Fitting a helical minibinder to a DUF4375 protein

A surface that mixes oily and charged groups poses a chemical problem: covering its aromatic and aliphatic side chains can also strip water from nearby polar groups, which then need new partners. One such surface, spread over helices and loops of a DUF4375 domain-containing protein from Saezia sanguinis, was the target for a 79-residue minibinder. All structures and outcomes described here were computed, and binding was never measured.

Target sequence: MAERSSLYARITVCANQYPQMMSSPVTTGNDFDDWQRWFDSKDLTGDGLVPAAYLSVYEGMPLQQVVQWLCEPSGGNGRAVYDAHTGIWQLGVAQLTSIYSEMIPFLAVLRGCARFSQPDAGDFIAMYPYTGMDCDACIGIKDKQSRFFTELSTAQRQEADDFFISPLWASSVL

Starting binder: SDEEEEELEELEEMVKEILEEADDREIEVYQRKARAGKGSDDSEELEAELEIVQMMIVILLRLLILIRQARWEVRRARQ

The predicted pose of the binder on its target:
Amino acid sequence: MAERSSLYARITVCANQYPQMMSSPVTTGNDFDDWQRWFDSKDLTGDGLVPAAYLSVYEGMPLQQVVQWLCEPSGGNGRAVYDAHTGIWQLGVAQLTSIYSEMIPFLAVLRGCARFSQPDAGDFIAMYPYTGMDCDACIGIKDKQSRFFTELSTAQRQEADDFFISPLWASSVL
Amino acid sequence: SDEEEEELEELEEMVKEILEEADDREIEVYQRKARAGKGSDDSEELEAELEIVQMMIVILLRLLILIRQARWEVRRARQ
Repeated sequence: MAERSSLYARITVCANQYPQMMSSPVTTGNDFDDWQRWFDSKDLTGDGLVPAAYLSVYEGMPLQQVVQWLCEPSGGNGRAVYDAHTGIWQLGVAQLTSIYSEMIPFLAVLRGCARFSQPDAGDFIAMYPYTGMDCDACIGIKDKQSRFFTELSTAQRQEADDFFISPLWASSVL
Repeated sequence: SDEEEEELEELEEMVKEILEEADDREIEVYQRKARAGKGSDDSEELEAELEIVQMMIVILLRLLILIRQARWEVRRARQ
């Protein structure tokens, strides 16, 4: 049985910008130019094109509304944590989906958050199965931009795993 | 009410099941398109089917947004 992949994001946002990020409308994912290269690398559909409509599903919604739905117990049952002292915002949704048509819209939402990020904070977004060696999607954030890359570093994977393995989530993940 | 939330939950699960079927159909159409060969008459028909399936997926994803917002509003009214 194919495992549903988990979504993890760490985005560092100054405390004075955090409310603005959460209230800002989700932007289109169509402005990023590496979606097709990433999609081709997964080889799930042969030579298919990434549907532009998947990149804009949640466009216009306040980010907080999307995050709230991801964290609702009857929805994604995820967790979002913001530490105003460090500026680190973390979002984790365990076993969210195994389907790229559902992954792409949420990845597009989070890629847009790069515009609020502090430079050189090592921020990233990942979708990955708990037991798999591969990563469905690995996205680095630097200089308010996001770009796909091939695999998480050991430190990035450990950070994400630690967020999911906390005492609050240990029984629900496994 | 609790009854309203349960009805919305059931509707959401139904839409999720239909979405899963649509996603499976999308993969099937891609695979059939690849087997048919580029530029064939069958490939053109499968491309049209692919566009329809992908539009269904977008509609279902948007419908899930509306259902989840309604569930949120019901739960907020209870608190």

Each mutant was made from the current lead, initially the starting binder, and compared with it. All substitutions were in the binder, and residues of the target are identified as such.

The first mutant was Ile57→Arg + Arg71→Glu, both in helix 2. Ile57 had rested against the target's Tyr54, and Arg71 had hydrogen-bonded to the target's Ser74. Predicted affinity fell sharply, and the pair was discarded. The mutant could not be placed on the target with confidence. Putting a charge where a hydrocarbon met an aromatic ring may have been costly, but the charge reversal at 71 could also have been responsible.

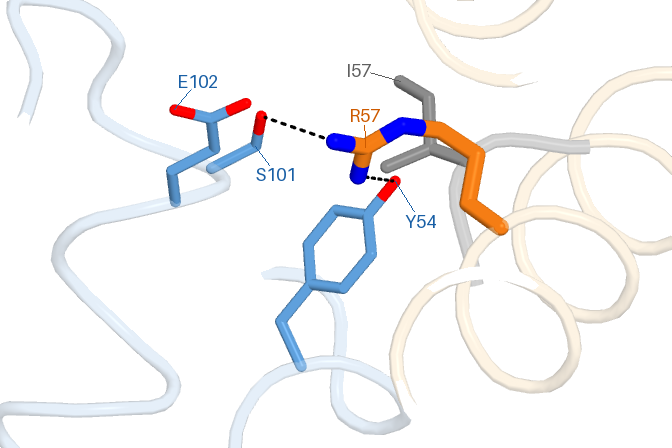
Ile57→Arg near the target's Tyr54, Ser101 and Glu102, with the old side chain gray, the new one orange and target residues blue. Here and below, any dashes link polar atoms that lie close in one sampled model; a bond that most other predictions lack is treated as absent in the text.

Ile65→Ala + Arg68→Ile also altered helix 2. Ile65 had touched the target's Val57, Tyr58 and Met61, while Arg68 lay against the target's Trp69. Predicted binding was improved, and this mutant became the current lead. Ala65 retained only the Tyr58 contact, Ile68 stayed on Trp69, and the binder's Lys16 gained a hydrogen bond to the backbone of the target's Ser74. A smaller residue at 65 perhaps let the helix settle more comfortably, although the two effects could not be separated.

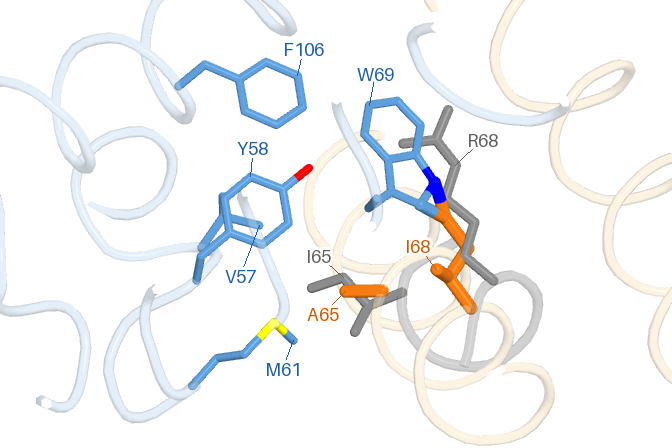
Ile65→Ala + Arg68→Ile with the target's Val57, Tyr58, Met61, Trp69 and Phe106.

Lys16→Arg replaced the helix 1 residue that bonded to the target's Ser74 backbone. Predicted binding was essentially unchanged, so lysine stayed. Arg16 found no lasting partner, suggesting that the hydrogen bond had been worth little.

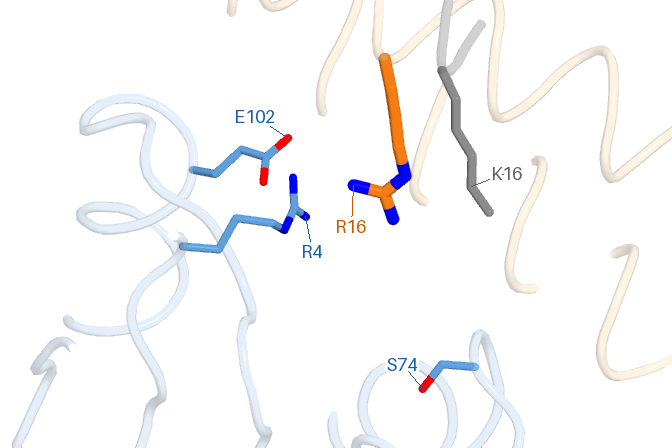
Lys16→Arg with the target's Arg4, Ser74 and Glu102.

In Ala65→Val + Trp72→Tyr, the outgoing helix 2 residues had contacted the target's Tyr58 and Gln68, respectively. The mutant was a poorer predicted binder and was dropped. Val65 reached the target's Met61 as well as Tyr58, while Tyr72 lay against the target's Gln65 instead of Gln68. Either crowding by the branched valine or loss of the broad tryptophan ring could have accounted for the decline.

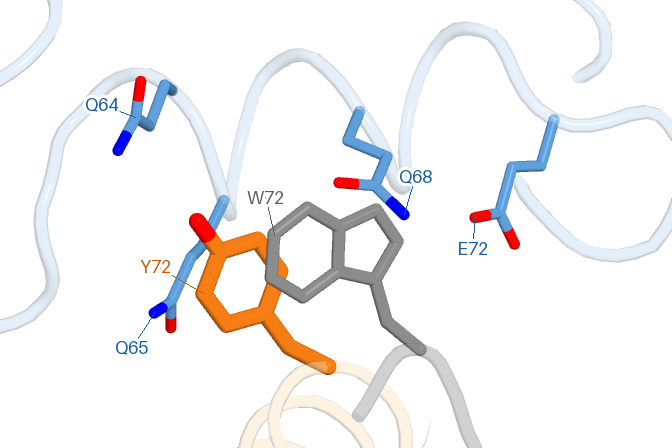
Trp72→Tyr with the target's Gln64, Gln65, Gln68 and Glu72.

Arg62→Trp changed a helix 2 residue that only grazed the target's Ser56 and Val57. Predicted affinity was lower, and arginine was retained. Trp62 merely brushed the target's Ala53 and Val57. Elsewhere, the binder's Glu9 and Glu12 gained hydrogen bonds and its Lys16 lost one. These contacts offered no clear explanation, though the large ring evidently found little to cover.

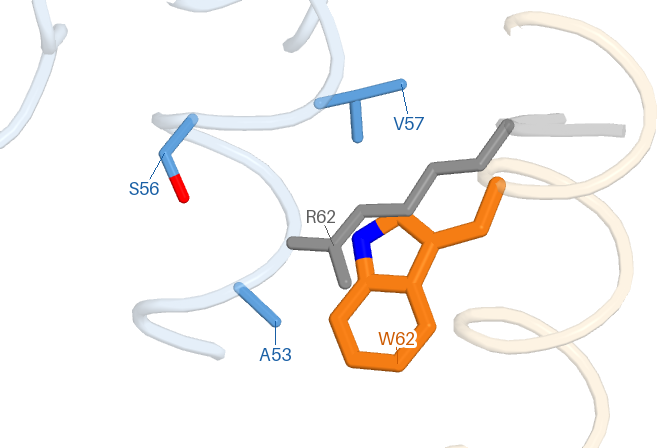
Arg62→Trp with the target's Ala53, Ser56 and Val57.

Asp23→Glu + Arg62→Tyr paired that same peripheral position with one in helix 1. Asp23 had touched the target's Ile99 and hydrogen-bonded to its Ser101, close to the like charge of its Glu102. Predicted affinity hardly moved, and the current lead stood. Glu23 kept those interactions and now also touched Glu102. Tyr62 lay on the target's Ala53, Ser56 and Val57, bonding to the backbone of the first two. Any gain may have been offset by hydrogen bonds lost from the binder's Lys16 and Glu26.

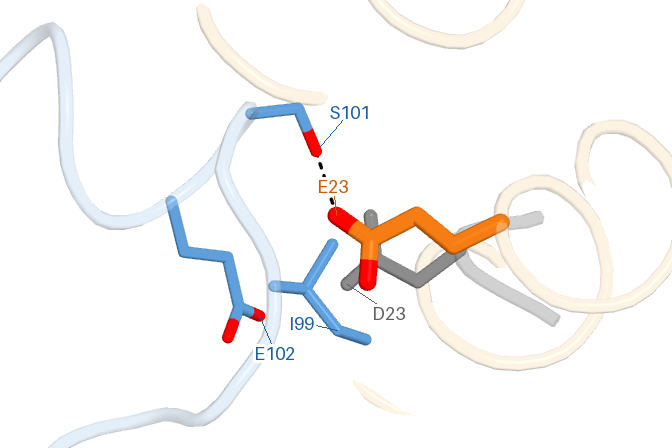
Asp23→Glu with the target's Ile99, Ser101 and Glu102.

Leu64→Val + Ile68→Met addressed two helix 2 residues beside the target's Trp69, which Leu64 skimmed and Ile68 pressed against. Predicted binding stayed about level, and neither substitution was adopted. Val64 had no persistent contact, whereas the flexible Met68 reached both Trp69 and the target's Tyr58. Rearranging nonpolar contact here seemed to offer no net benefit.

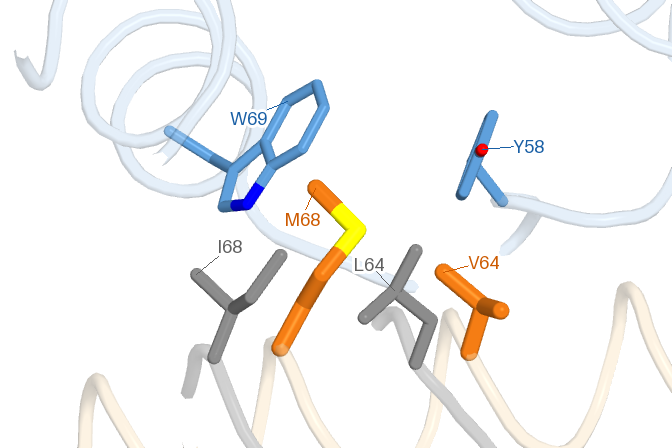
Leu64→Val + Ile68→Met with the target's Tyr58 and Trp69.

Ile68→Arg + Arg75→Phe restored the original residue at 68 and changed another farther along helix 2. Ile68 had rested on the target's Trp69, and Arg75 had formed a salt bridge with the target's Glu72. Predicted affinity rose greatly, making this the current lead. The binder shifted its pose. Arg68 still lay on Trp69 but now paired with the target's Glu102, and Phe75 covered the target's Glu72 and Pro73. In helix 1, Glu13 formed a salt bridge with the target's Arg4, and Lys16 bonded to the backbone of the target's Leu96.

Arginine can lie along an aromatic ring while its tip engages an acid, and phenylalanine is a good partner for a proline ring. Both may have helped. Arg68 had lacked this salt bridge in the starting binder, so its value probably depended on the new pose.

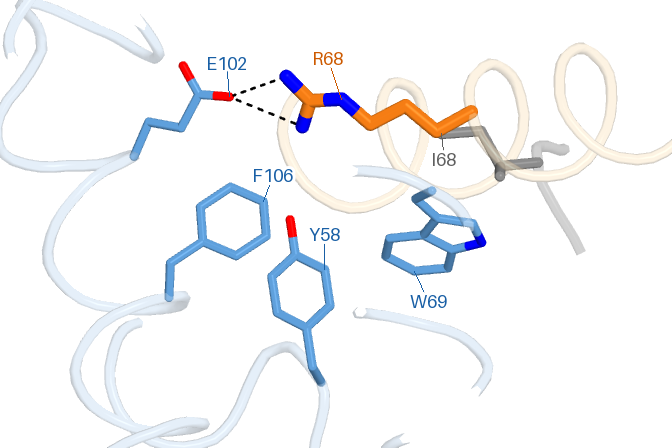
Ile68→Arg with the target's Tyr58, Trp69, Glu102 and Phe106.

Lys16→Arg was then tested in this setting, where the lysine bonded to the target's Leu96 backbone and paired with its Glu102, near the like charge of its Arg4. There was no appreciable change in predicted binding, and lysine again stayed. Arg16 preserved both charge interactions and moved its hydrogen bond to the target's Thr97. Either basic residue apparently served.

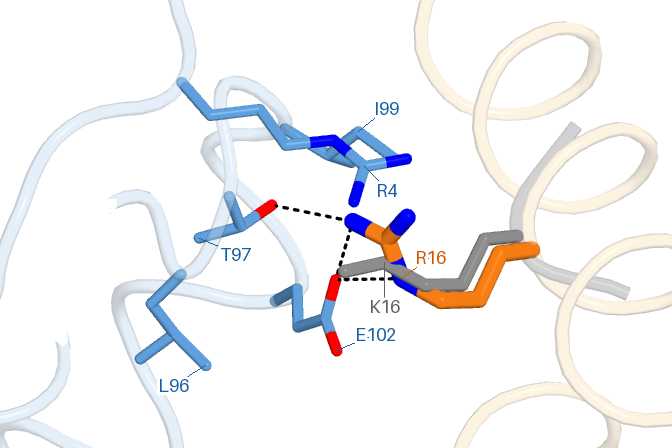
Lys16→Arg with the target's Arg4, Leu96, Thr97, Ile99 and Glu102.

Ala65→Val was examined alone, with the alanine now sitting against the target's Trp69. Predicted binding was severely reduced, and the mutant was rejected. Val65 touched the target's Tyr58 instead, while the binder's Glu13 lost its salt bridge and its Lys16 lost the backbone hydrogen bond. Two extra methyl groups probably displaced the binder, an interpretation consistent with both earlier changes at 65.

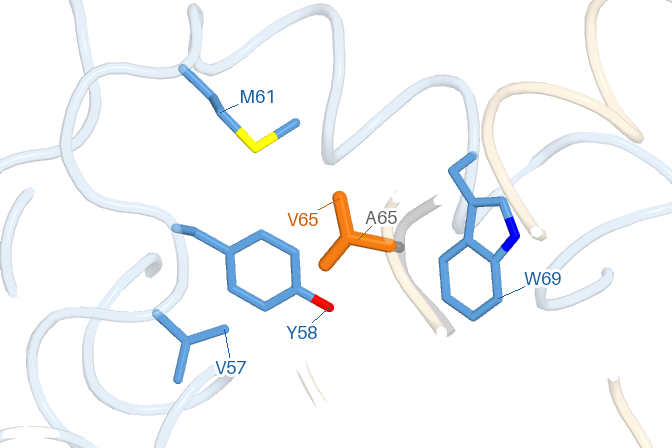
Ala65→Val with the target's Val57, Tyr58, Met61 and Trp69.

Gln69→Trp + Arg71→Ile made helix 2 more hydrophobic. Gln69 had hydrogen-bonded to the target's Gln65 and Trp69, whereas Arg71 scarcely reached the target's Pro73. This was a much poorer predicted binder and was set aside. The new tryptophan touched Gln65 but made neither hydrogen bond, Ile71 had no stable contact, and several helix 1 interactions disappeared. Losing the glutamine's amide was the likelier cause, although neither substitution was tested alone.

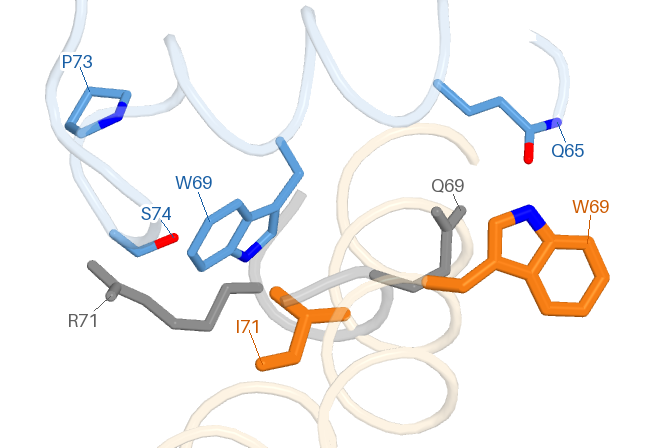
Gln69→Trp + Arg71→Ile with the target's Gln65, Trp69, Pro73 and Ser74.

Glu13→Arg reversed the charge of the helix 1 residue paired with the target's Arg4. Predicted affinity remained much the same, and glutamate was kept. Arg13 made no consistent contact. The salt bridge thus appeared dispensable, as ion pairs often are when water can replace the partner.

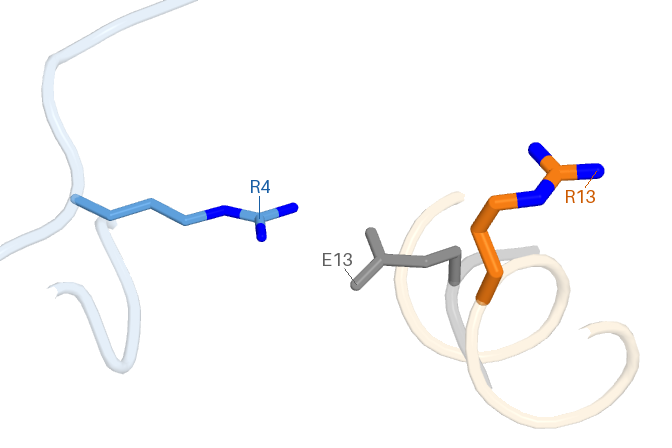
Glu13→Arg with the target's Arg4.

Asp23→Glu was next made by itself. The aspartate had touched the target's Ile99 and bonded to both the side chain and backbone of its Ser101. Predicted affinity was higher, and the mutant became the current lead. Glu23 preserved these contacts and also reached the target's Tyr100, touching it and bonding to its backbone. The binder's Ile27 and Arg68 gained contacts with the target's Leu44 and Phe106, respectively. One more methylene probably brought the carboxylate to a better position. The earlier, neutral test had included Tyr62 and used a pose that left this acid near the target's Glu102.

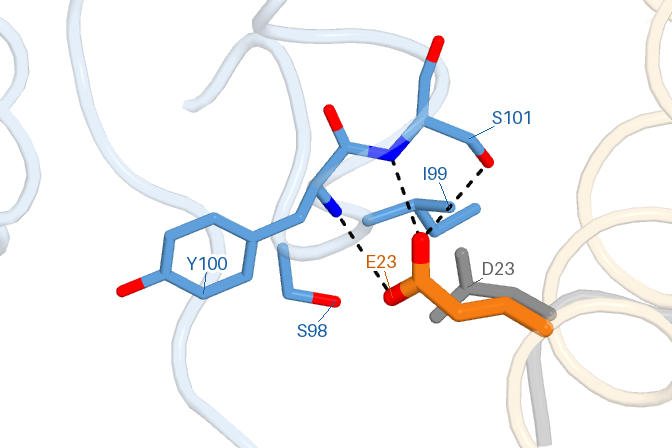
Asp23→Glu with the target's Ser98, Ile99, Tyr100 and Ser101.

Glu20→Asn shortened and neutralized a helix 1 residue lying against the target's Ile99. Predicted binding was effectively unaltered, and the current lead was retained. Asn20 made the same contact, which apparently did not require a charge.

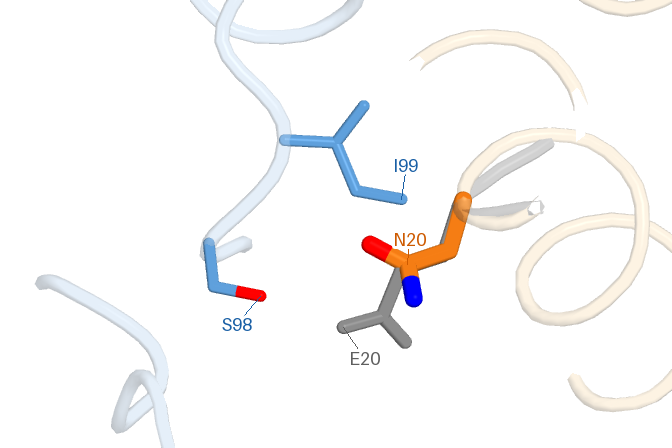
Glu20→Asn with the target's Ser98 and Ile99.

Glu13→Asp + Arg68→Glu changed one residue in each helix. Glu13 had paired with the target's Arg4, while Arg68 lay on the target's Trp69 and Phe106 and paired with its Glu102. Predicted affinity fell steeply, and the pair was not kept. The pose shifted, Asp13 had no regular partner, and Glu68 held on to Trp69 but bonded to the target's Ser74. Both salt bridges to Glu102, from the binder's positions 16 and 68, were gone. Since position 13 had tolerated even charge reversal, the acid at 68 was the more probable cause.

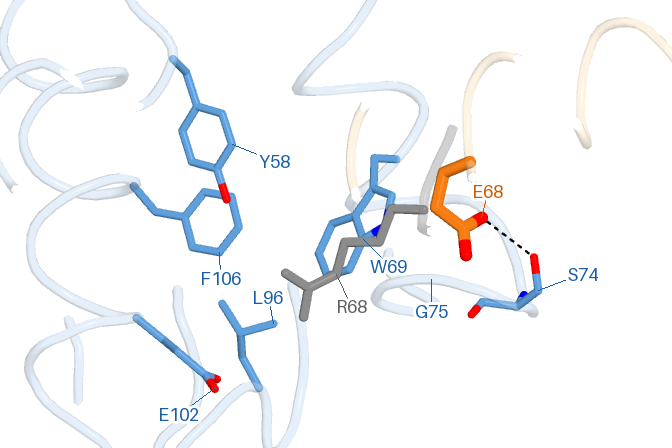
Arg68→Glu with the target's Tyr58, Trp69, Ser74, Gly75, Leu96, Glu102 and Phe106.

The best design overall carried Asp23→Glu + Ile65→Ala + Arg75→Phe, with position 68 back at arginine. It was a far better predicted binder than the starting sequence, and its interface was modelled with confidence.

Final binder: SDEEEEELEELEEMVKEILEEAEDREIEVYQRKARAGKGSDDSEELEAELEIVQMMIVILLRLLALIRQARWEVFRARQ

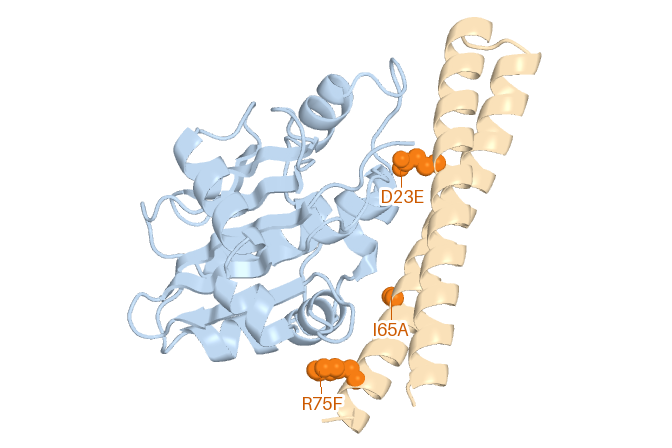
The final complex, with the target pale blue, the binder pale orange and side chains that differ from the start as orange spheres.

Against this target, the predictions favored a close fit of helix 2 around the target's Trp69: a small alanine at binder position 65, a hydrogen-bonding glutamine at 69, and an arginine at 68 that could also reach the target's Glu102. Phenylalanine at 75, introduced together with that arginine, covered the target's Pro73. In helix 1 they favored glutamate at 23, long enough to bond to the backbone of the target's Tyr100 and Ser101. The binder's Ile57 and Trp72 remained on the target's Tyr54 and Gln68, though neither was varied alone, while positions 13, 16 and 20 tolerated the replacements tried. The predictions argued against valine at 65 and tryptophan at 62 and, less certainly because the substitutions came in pairs, against an acid at 68, tryptophan at 69 or a charge at 57.